# Changing a minibinder against the nickel metallochaperone HypA

The target is the hydrogenase maturation nickel metallochaperone HypA from a Euryarchaeota archaeon.

Target sequence: MYKIATEEMAVVAIRNVFAKHRTIASQRLLKSLVDKEMEEGGEPYKIAEKRLRFLTLDNGIATVLIEYRESETKRAISMCPVCGARLKRARNMTVFGGTVTLGYNCPSCGYNTGARRRVPVKYTFIRRK

Starting binder sequence: NLNPLYLMRAFEAVYAKAESILSEEELHAMYDEFEKRFDEADDVEDYAALSDFVQELEEKYLN

Structure prediction before any mutation:
């Protein structure tokens, strides 16, 4: 049965992984490498992929290149699905003085979508140092 | 606060306390429920519901 990594342990492990790898081409591979790094000392520590991504980006350890799938969804969104930061809404003026939403973007990680929601399907992580 | 990282930290504090109280199976079930809901959370309403879940656990395991 595995143990749950603390935030501090996970961040140290993430930094160690990126000391050895400039580019990691998937979230699944990043999780595999980080889980292995934390197993030092004989205990089976694990971290969930979303938590891992959020910690990696929030600590500025890597940037992310995102591949998307288009979605039928046209809902307002306020939080970035990639990093959890607040999104900014892009607007344009209408002929009657009101506004229309063109899309949303994340100033922290670069997630970008139009009025229809784009769903991230692949993450490539690139070391920032 | 509804920041997802703060929710994870709040849950981590509950998990650390519960580790000395719950069986390994009960502890992993609690974690699996949090992880599933966190992974499925899409926007503010989902995170607000998750915050309520964590608050219930805090009341149960942390004064």
């Amino acid at each position: 049965m595995y143990k749950i990594a603390t935030e501090e342990m996970a961040v140290v492990a993430i930094r160690n992984v990126f000391a050895k790898h400039r580019t990691i081409a998937s979230q699944r591979l990043l999780k595999s490498l980080v889980d292995k790094e934390m197993e030092e000392g004989g205990e089976p520590y694990k971290i969930a992929e979303k938590r891992l991504r959020f910690l990696t980006l929030d600590n500025g350890i890597a940037t992310v290149l995102i591949e998307y799938r288009e979605s039928e969804t046209k809902r307002a969104i306020s939080m970035c699905p990639v990093c959890g930061a607040r999104l900014k809404r892009a607007r344009n003026m209408t002929v009657f003085g009101g506004t229309v939403t063109l899309g949303y973007n994340c100033p922290s990680c670069g997630y970008n979508t139009g009025a229809r929601r784009r769903v991230p399907v692949k993450y490539t992580f690139i070391r920032r140092k | 606060n509804l920041n997802p990282l703060y929710l994870m930290r709040a849950f981590e504090a509950v998990y650390a306390k519960a580790e000395s109280i719950l069986s390994e199976e009960e502890l992993h079930a609690m974690y699996d429920e949090f992880e599933k809901r966190f992974d499925e959370a899409d926007d503010v309403e989902d995170y607000a519901a998750l915050s309520d879940f964590v608050q219930e656990l805090e009341e149960k395991y942390l004064n």

All structures and outcomes here were computed with a structure prediction model, not measured, and real binding may differ.

## Binder helix 2 and the target's N-terminus

The first trial made H28Y/Y31I in the binder's helix 2, where H28 lay against the target's M1 and Y2, and Y31 against its Y2 and I4. The result was neither a better nor a poorer predicted binder. Y28 added a hydrogen bond to the target's Y2 backbone, while the smaller I31 reached only I4. The starting design remained the current lead.

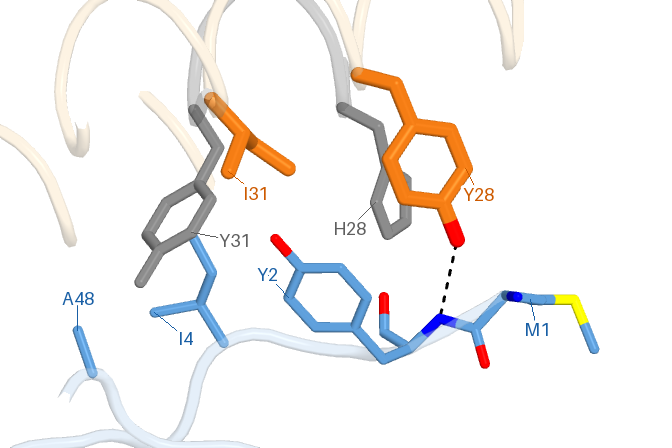
H28Y/Y31I near the target's M1, Y2, I4 and A48, with old side chains gray, new ones orange and target residues blue. Here and below, any dashes link polar atoms that lie close in one sampled model; some don't hold up in repeat predictions, and the text doesn't count them.

H28S/Y31I revisited the same positions beside the target's N-terminus. Again the design was a comparable predicted binder and was not kept. S28 made no lasting contact, and since these two trials differed only there, position 28 probably contributed little.

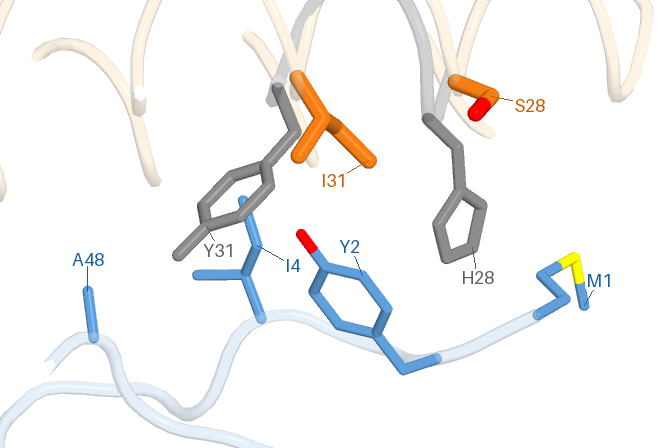
H28S/Y31I with the target's M1, Y2, I4 and A48.

## Binder helix 1 and the loop after helix 2

Next came L5R/D32M. L5, in helix 1, rested on the target's F54, L55 and D58, while D32, in helix 2, grazed its Y2. This design was about as good a predicted binder as the current lead, which stayed. R5 traded hydrophobic packing for a salt bridge with the target's D58, perhaps an even exchange, and M32 remained peripheral.

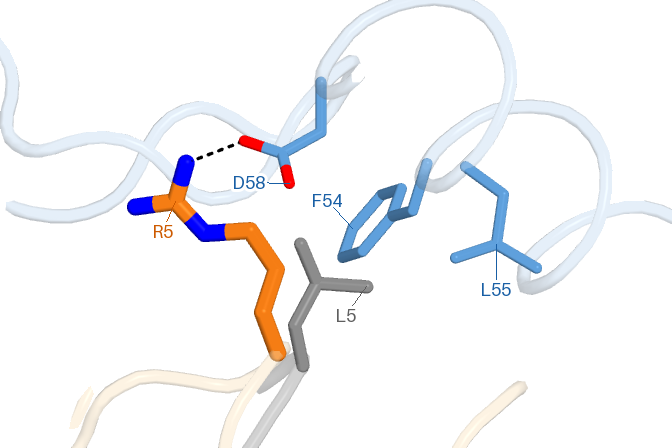
L5R beside the target's F54, L55 and D58.

In E12H/E40D, the loop residue E40 had no stable contact. E12, in helix 1, touched the target's T6, hydrogen-bonded to its E7 backbone and formed a salt bridge with its R51, but also sat near E7's negative charge. The pair gave a better predicted binder, which became the current lead. H12 packed against R51 and hydrogen-bonded to it, and the binder's R9 gained a salt bridge with the target's D58. With D40 still making no lasting contact, relief of charge repulsion at position 12 is a plausible reason, though the changes were not separated.

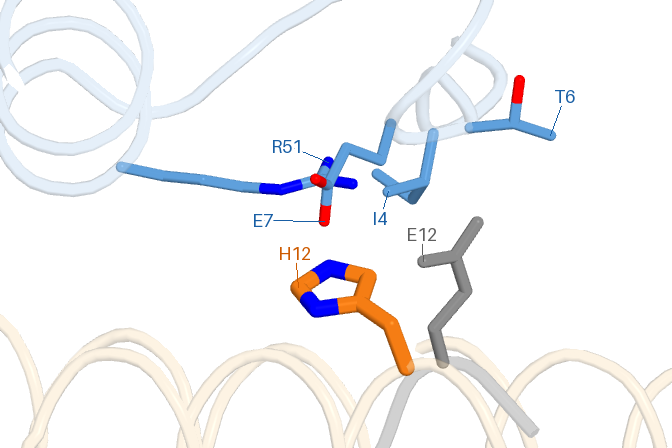
E12H among the target's I4, T6, E7 and R51.

P4Y/H12D replaced both that histidine against R51 and P4, which began helix 1 against the target's F54, M79 and G84. It was a far poorer predicted binder and was discarded. D12 formed a salt bridge with R51, but Y4 lost M79, and the binder's D43 let go of the target's I77 and S78. Tyrosine may have been too bulky, or an acid at 12 unwelcome near the target's E7.

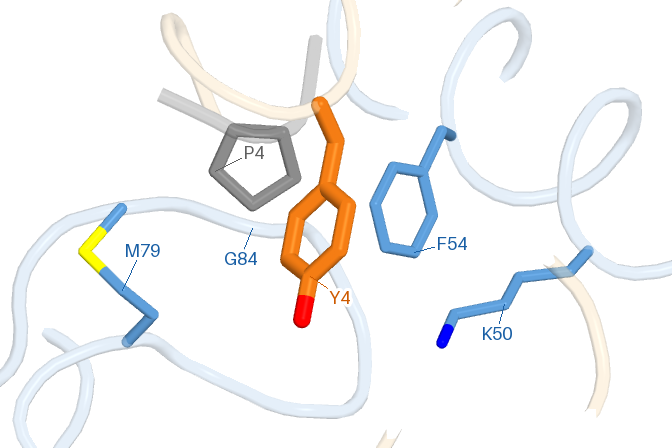
P4Y with the target's K50, F54, M79 and G84.

L5M/D43Q changed L5, now touching only the target's D58, and the loop residue D43, which packed on the target's I77 and hydrogen-bonded to its S78 and M79. The design was an equally good predicted binder, so the current lead stood. Q43 held none of those contacts, but M5 reached the target's F54 and the binder's D39 paired with its K50. Either these gains compensated or D43 mattered less than its hydrogen bonds suggested.

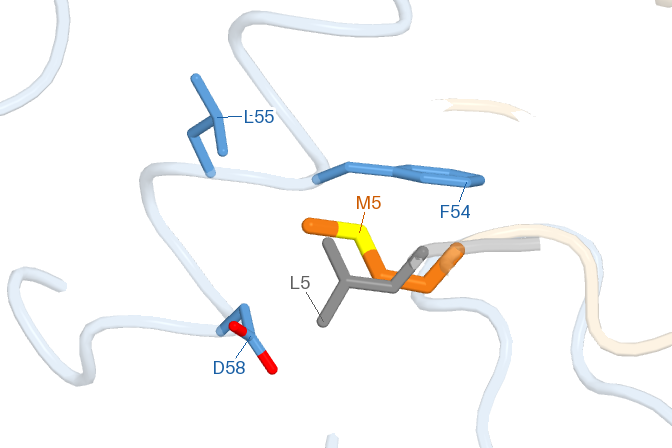
L5M beside the target's F54, L55 and D58.

## Binder R9 and the face of helix 2

R9F/Y31W/D39E altered R9 in helix 1, which formed salt bridges with the target's E7 and D58, along with Y31 on its I4 and D39 at the edge of its K50. A much poorer predicted binder resulted and was dropped. W31 still met I4 and E39 gained contacts with A48 and K50, but F9 only brushed E7. Losing the positive charge between two acids is a likely contributor.

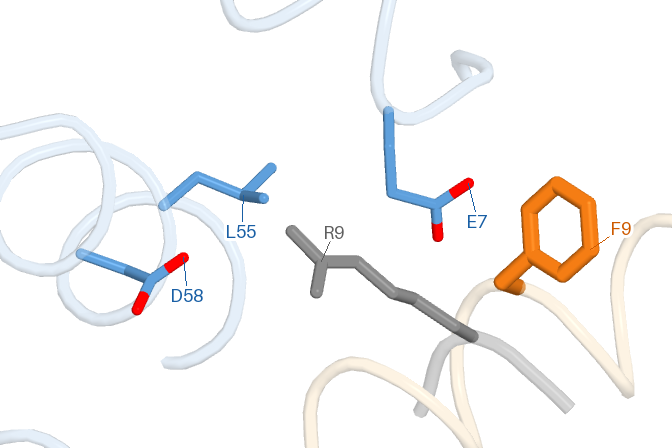
R9F near the target's E7, L55 and D58.

Y31F/E35N/D39P lay entirely in helix 2, where the old residues touched the target's I4, A48 and, faintly, K50. This was a far poorer predicted binder, also dropped. The model could not place it reliably, leaving no contacts to interpret. Proline lacks the backbone NH that a helix uses and may have distorted this one.

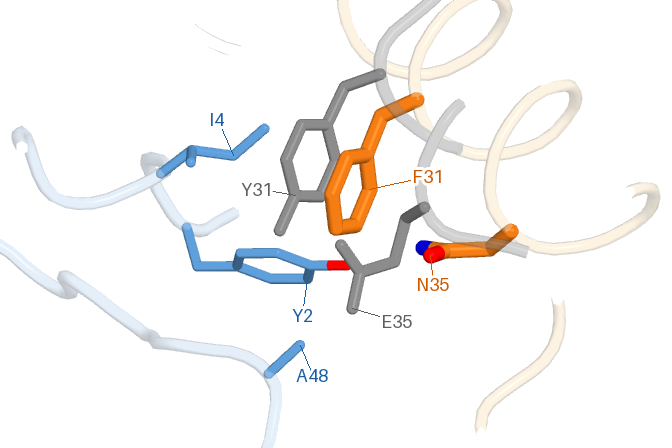
Y31F/E35N with the target's Y2, I4 and A48.

R9K/F38Y/D43N changed the arginine between the target's E7 and D58, the aspartate at its I77–M79 stretch, and F38 in helix 2, which packed on its K50 and F54 and bonded to K50 through the backbone. The combination made a much poorer predicted binder and was set aside. Y38 kept the phenylalanine's contacts, but K9 reached only E7, and N43 merely skimmed the target's R75. Lysine may be unable to span both acids as arginine's longer, forked side chain did.

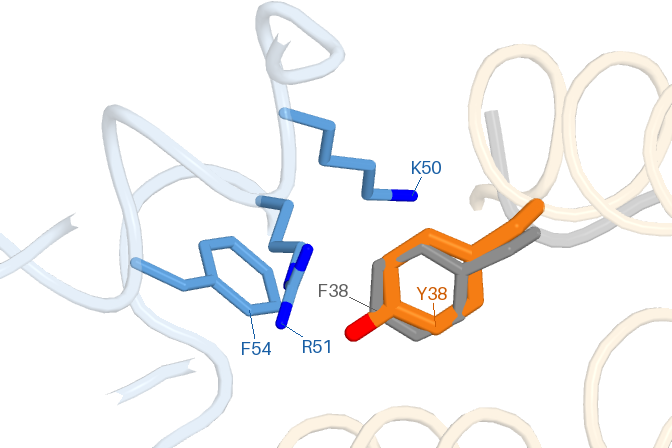
F38Y against the target's K50, R51 and F54.

R9H/E24D/F38W changed R9 and F38 again, plus E24, which touched the target's M1 from helix 2. The current lead stayed, as this was a far poorer predicted binder. D24 kept M1 and W38 added packing on the target's R51, but H9 hydrogen-bonded to E7 without either salt bridge. The binder's D43 also moved from the target's I77 and S78 to R75. Loss of arginine could again explain the result, though extra bulk at 38 cannot be excluded.

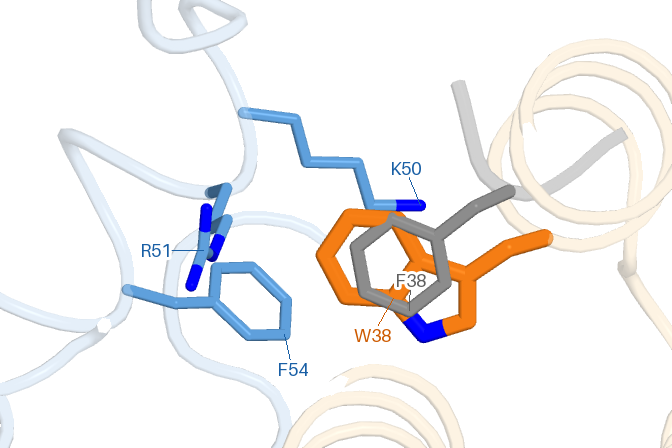
F38W against the target's K50, R51 and F54.

## Binder position 8 and the surrounding interface

P4H/M8E/A41D replaced P4 on the target's F54, M79 and G84, M8 in helix 1 on its R51 and L55, and the loop residue A41, whose backbone bonded to its K50. It proved a far poorer predicted binder and was discarded. No trustworthy complex emerged, so the cause is uncertain, but polar and charged groups may have suited the greasy surface around F54 and L55 badly.

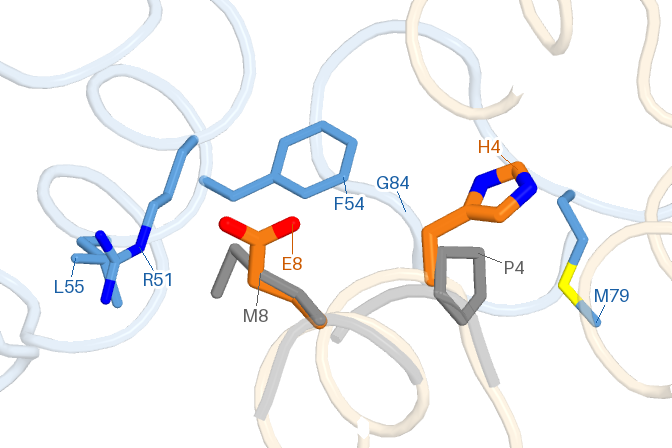
P4H/M8E with the target's R51, F54, L55, M79 and G84.

M8D/E35I/F38D changed M8 on the target's R51 and L55, E35 on its A48, and F38 on its K50 and F54. This design was a poorer predicted binder and was not kept. D8 and D38 formed salt bridges with R51 and K50, respectively, but gave up L55 and F54. D8 also approached the target's acidic E7, and I35 hardly reached A48. The new ion pairs apparently could not repay the lost hydrophobic packing.

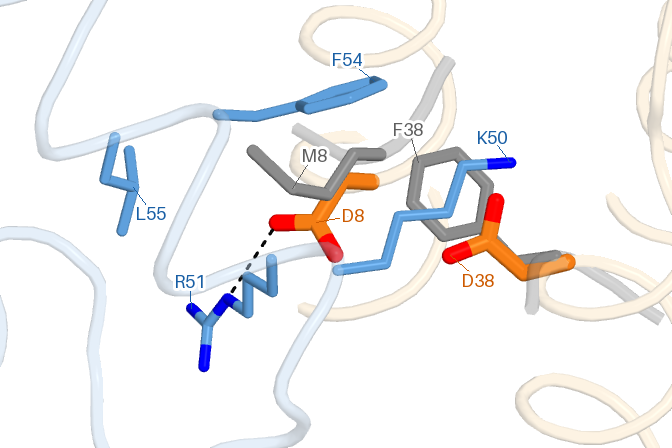
M8D/F38D facing the target's K50, R51, F54 and L55.

M8Y/D42E/S51D combined another replacement of that methionine with changes at D42, a loop residue paired with the target's R117, and S51, a helix 3 residue without stable contacts. As a predicted binder it was about level with the current lead, which remained. Y8 packed only on the target's R51, E42 lost the salt bridge and D51 stayed out of contact. The binder's L5 picked up the target's L55, possibly compensating.

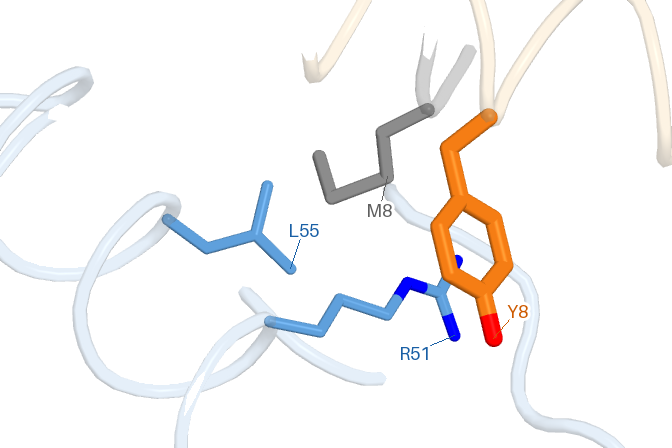
M8Y beside the target's R51 and L55.

M8Q/A41G changed M8, on the target's R51 and L55, and A41, beside its K50. This was a similar predicted binder and was not carried forward. Q8 packed on R51 and hydrogen-bonded to it, L5 again covered L55, and G41 kept the backbone bond, which needs no side chain. As in the previous trial, R9 lost the target's D58 without evident cost, so that bridge alone is unlikely to explain the results at position 9.

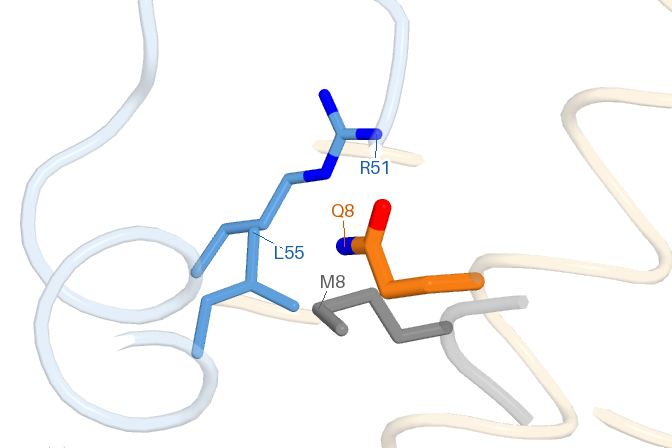
M8Q beside the target's R51 and L55.

P4L/M8I/E58K changed P4, on the target's F54, M79 and G84, and M8, on its R51 and L55, together with the binder's E58, which made no lasting contact from helix 3. The outcome was a better predicted binder and a new current lead. L4 kept the proline's packing and added a backbone-to-backbone hydrogen bond with G84. I8 met R51 and F54, L5 regained L55, and K58 stayed clear of the target, while A41 lost its bond to K50. Leucine may have helped by supplying the backbone NH that proline lacks, without the bulky or polar rings of tyrosine and histidine, although no trial isolated it.

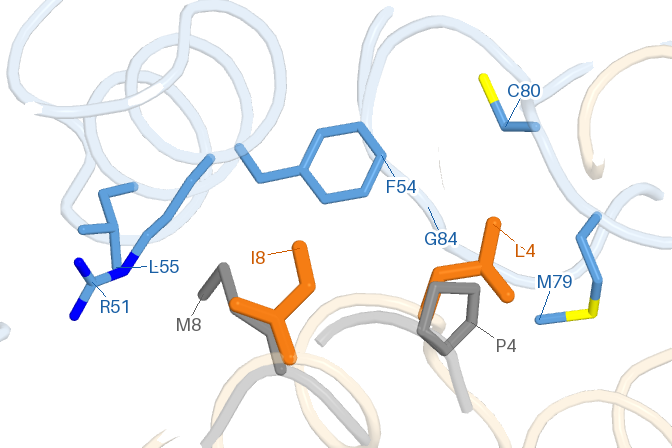
P4L/M8I among the target's R51, F54, L55, M79, C80 and G84.

I8M/A41Q/V44D restored methionine where I8 touched the target's R51 and F54. It also changed A41, now without a stable contact, and V44, which rested on the target's R75 from the start of helix 3. This design was a better predicted binder and took over as the current lead. M8 covered R51, F54 and L55, while Q41 only brushed K50. D44 packed on the target's A76 and I77, formed a backbone hydrogen bond with A76, and bonded to both the side chain and backbone of S78. The binder's L2 and N3 also engaged the target's G84–R86 loop. Aspartate is a good hydrogen-bond acceptor and may have anchored this edge, but the changes share the credit.

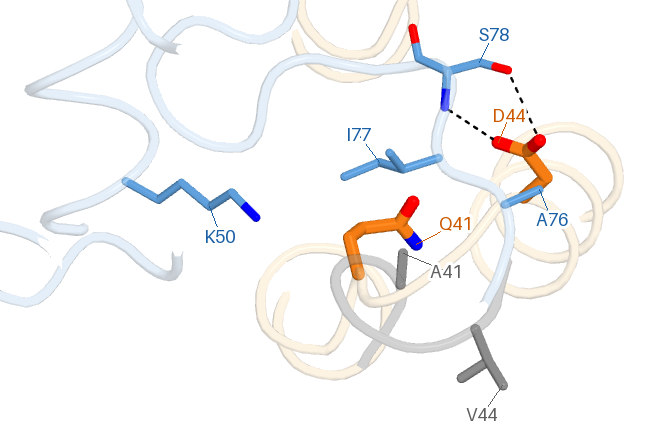
A41Q/V44D with the target's K50, A76, I77 and S78, the old binder laid onto the new pose.

## What the target wants from a binder

That last design was the best overall and a far better predicted binder than the start, with a confidently modelled interface. It carried P4L/E12H/E40D/A41Q/V44D/E58K.

Final binder sequence: NLNLLYLMRAFHAVYAKAESILSEEELHAMYDEFEKRFDDQDDDEDYAALSDFVQELKEKYLN

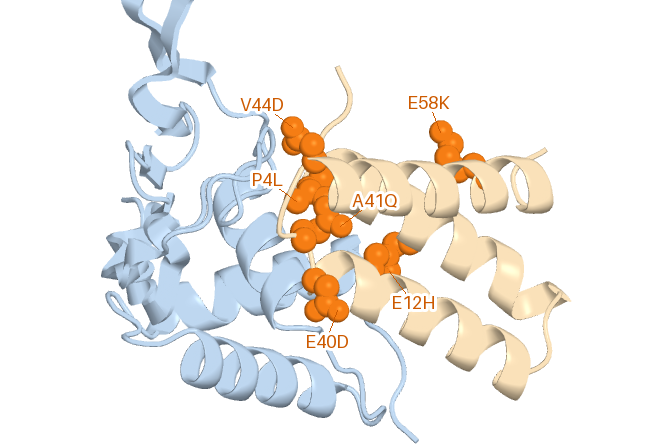
The final complex, with the target pale blue, the binder pale orange and side chains that differ from the start as orange spheres.

The predictions favor hydrophobic packing around the target's F54, L55 and M79, supplied by the binder's L4, L5, M8, F38 and Y47. Position 4 seems best served by an aliphatic residue whose backbone can bond to the target's G84. Position 8 tolerated several uncharged side chains, with methionine in the best design.

Around this core, the predictions favor arginine at binder position 9 facing the target's E7 and D58, histidine at 12 against its R51, and aspartate at 44 beside its A76–S78 stretch. Binder positions 5, 28 and 43 appeared more forgiving.

They disfavor acids at binder positions 8, 12 and 38, even when a salt bridge forms, as well as rings like tyrosine or histidine at 4, replacing R9 or F38, and proline at 39. Because these changes came in combinations, each preference remains an inference.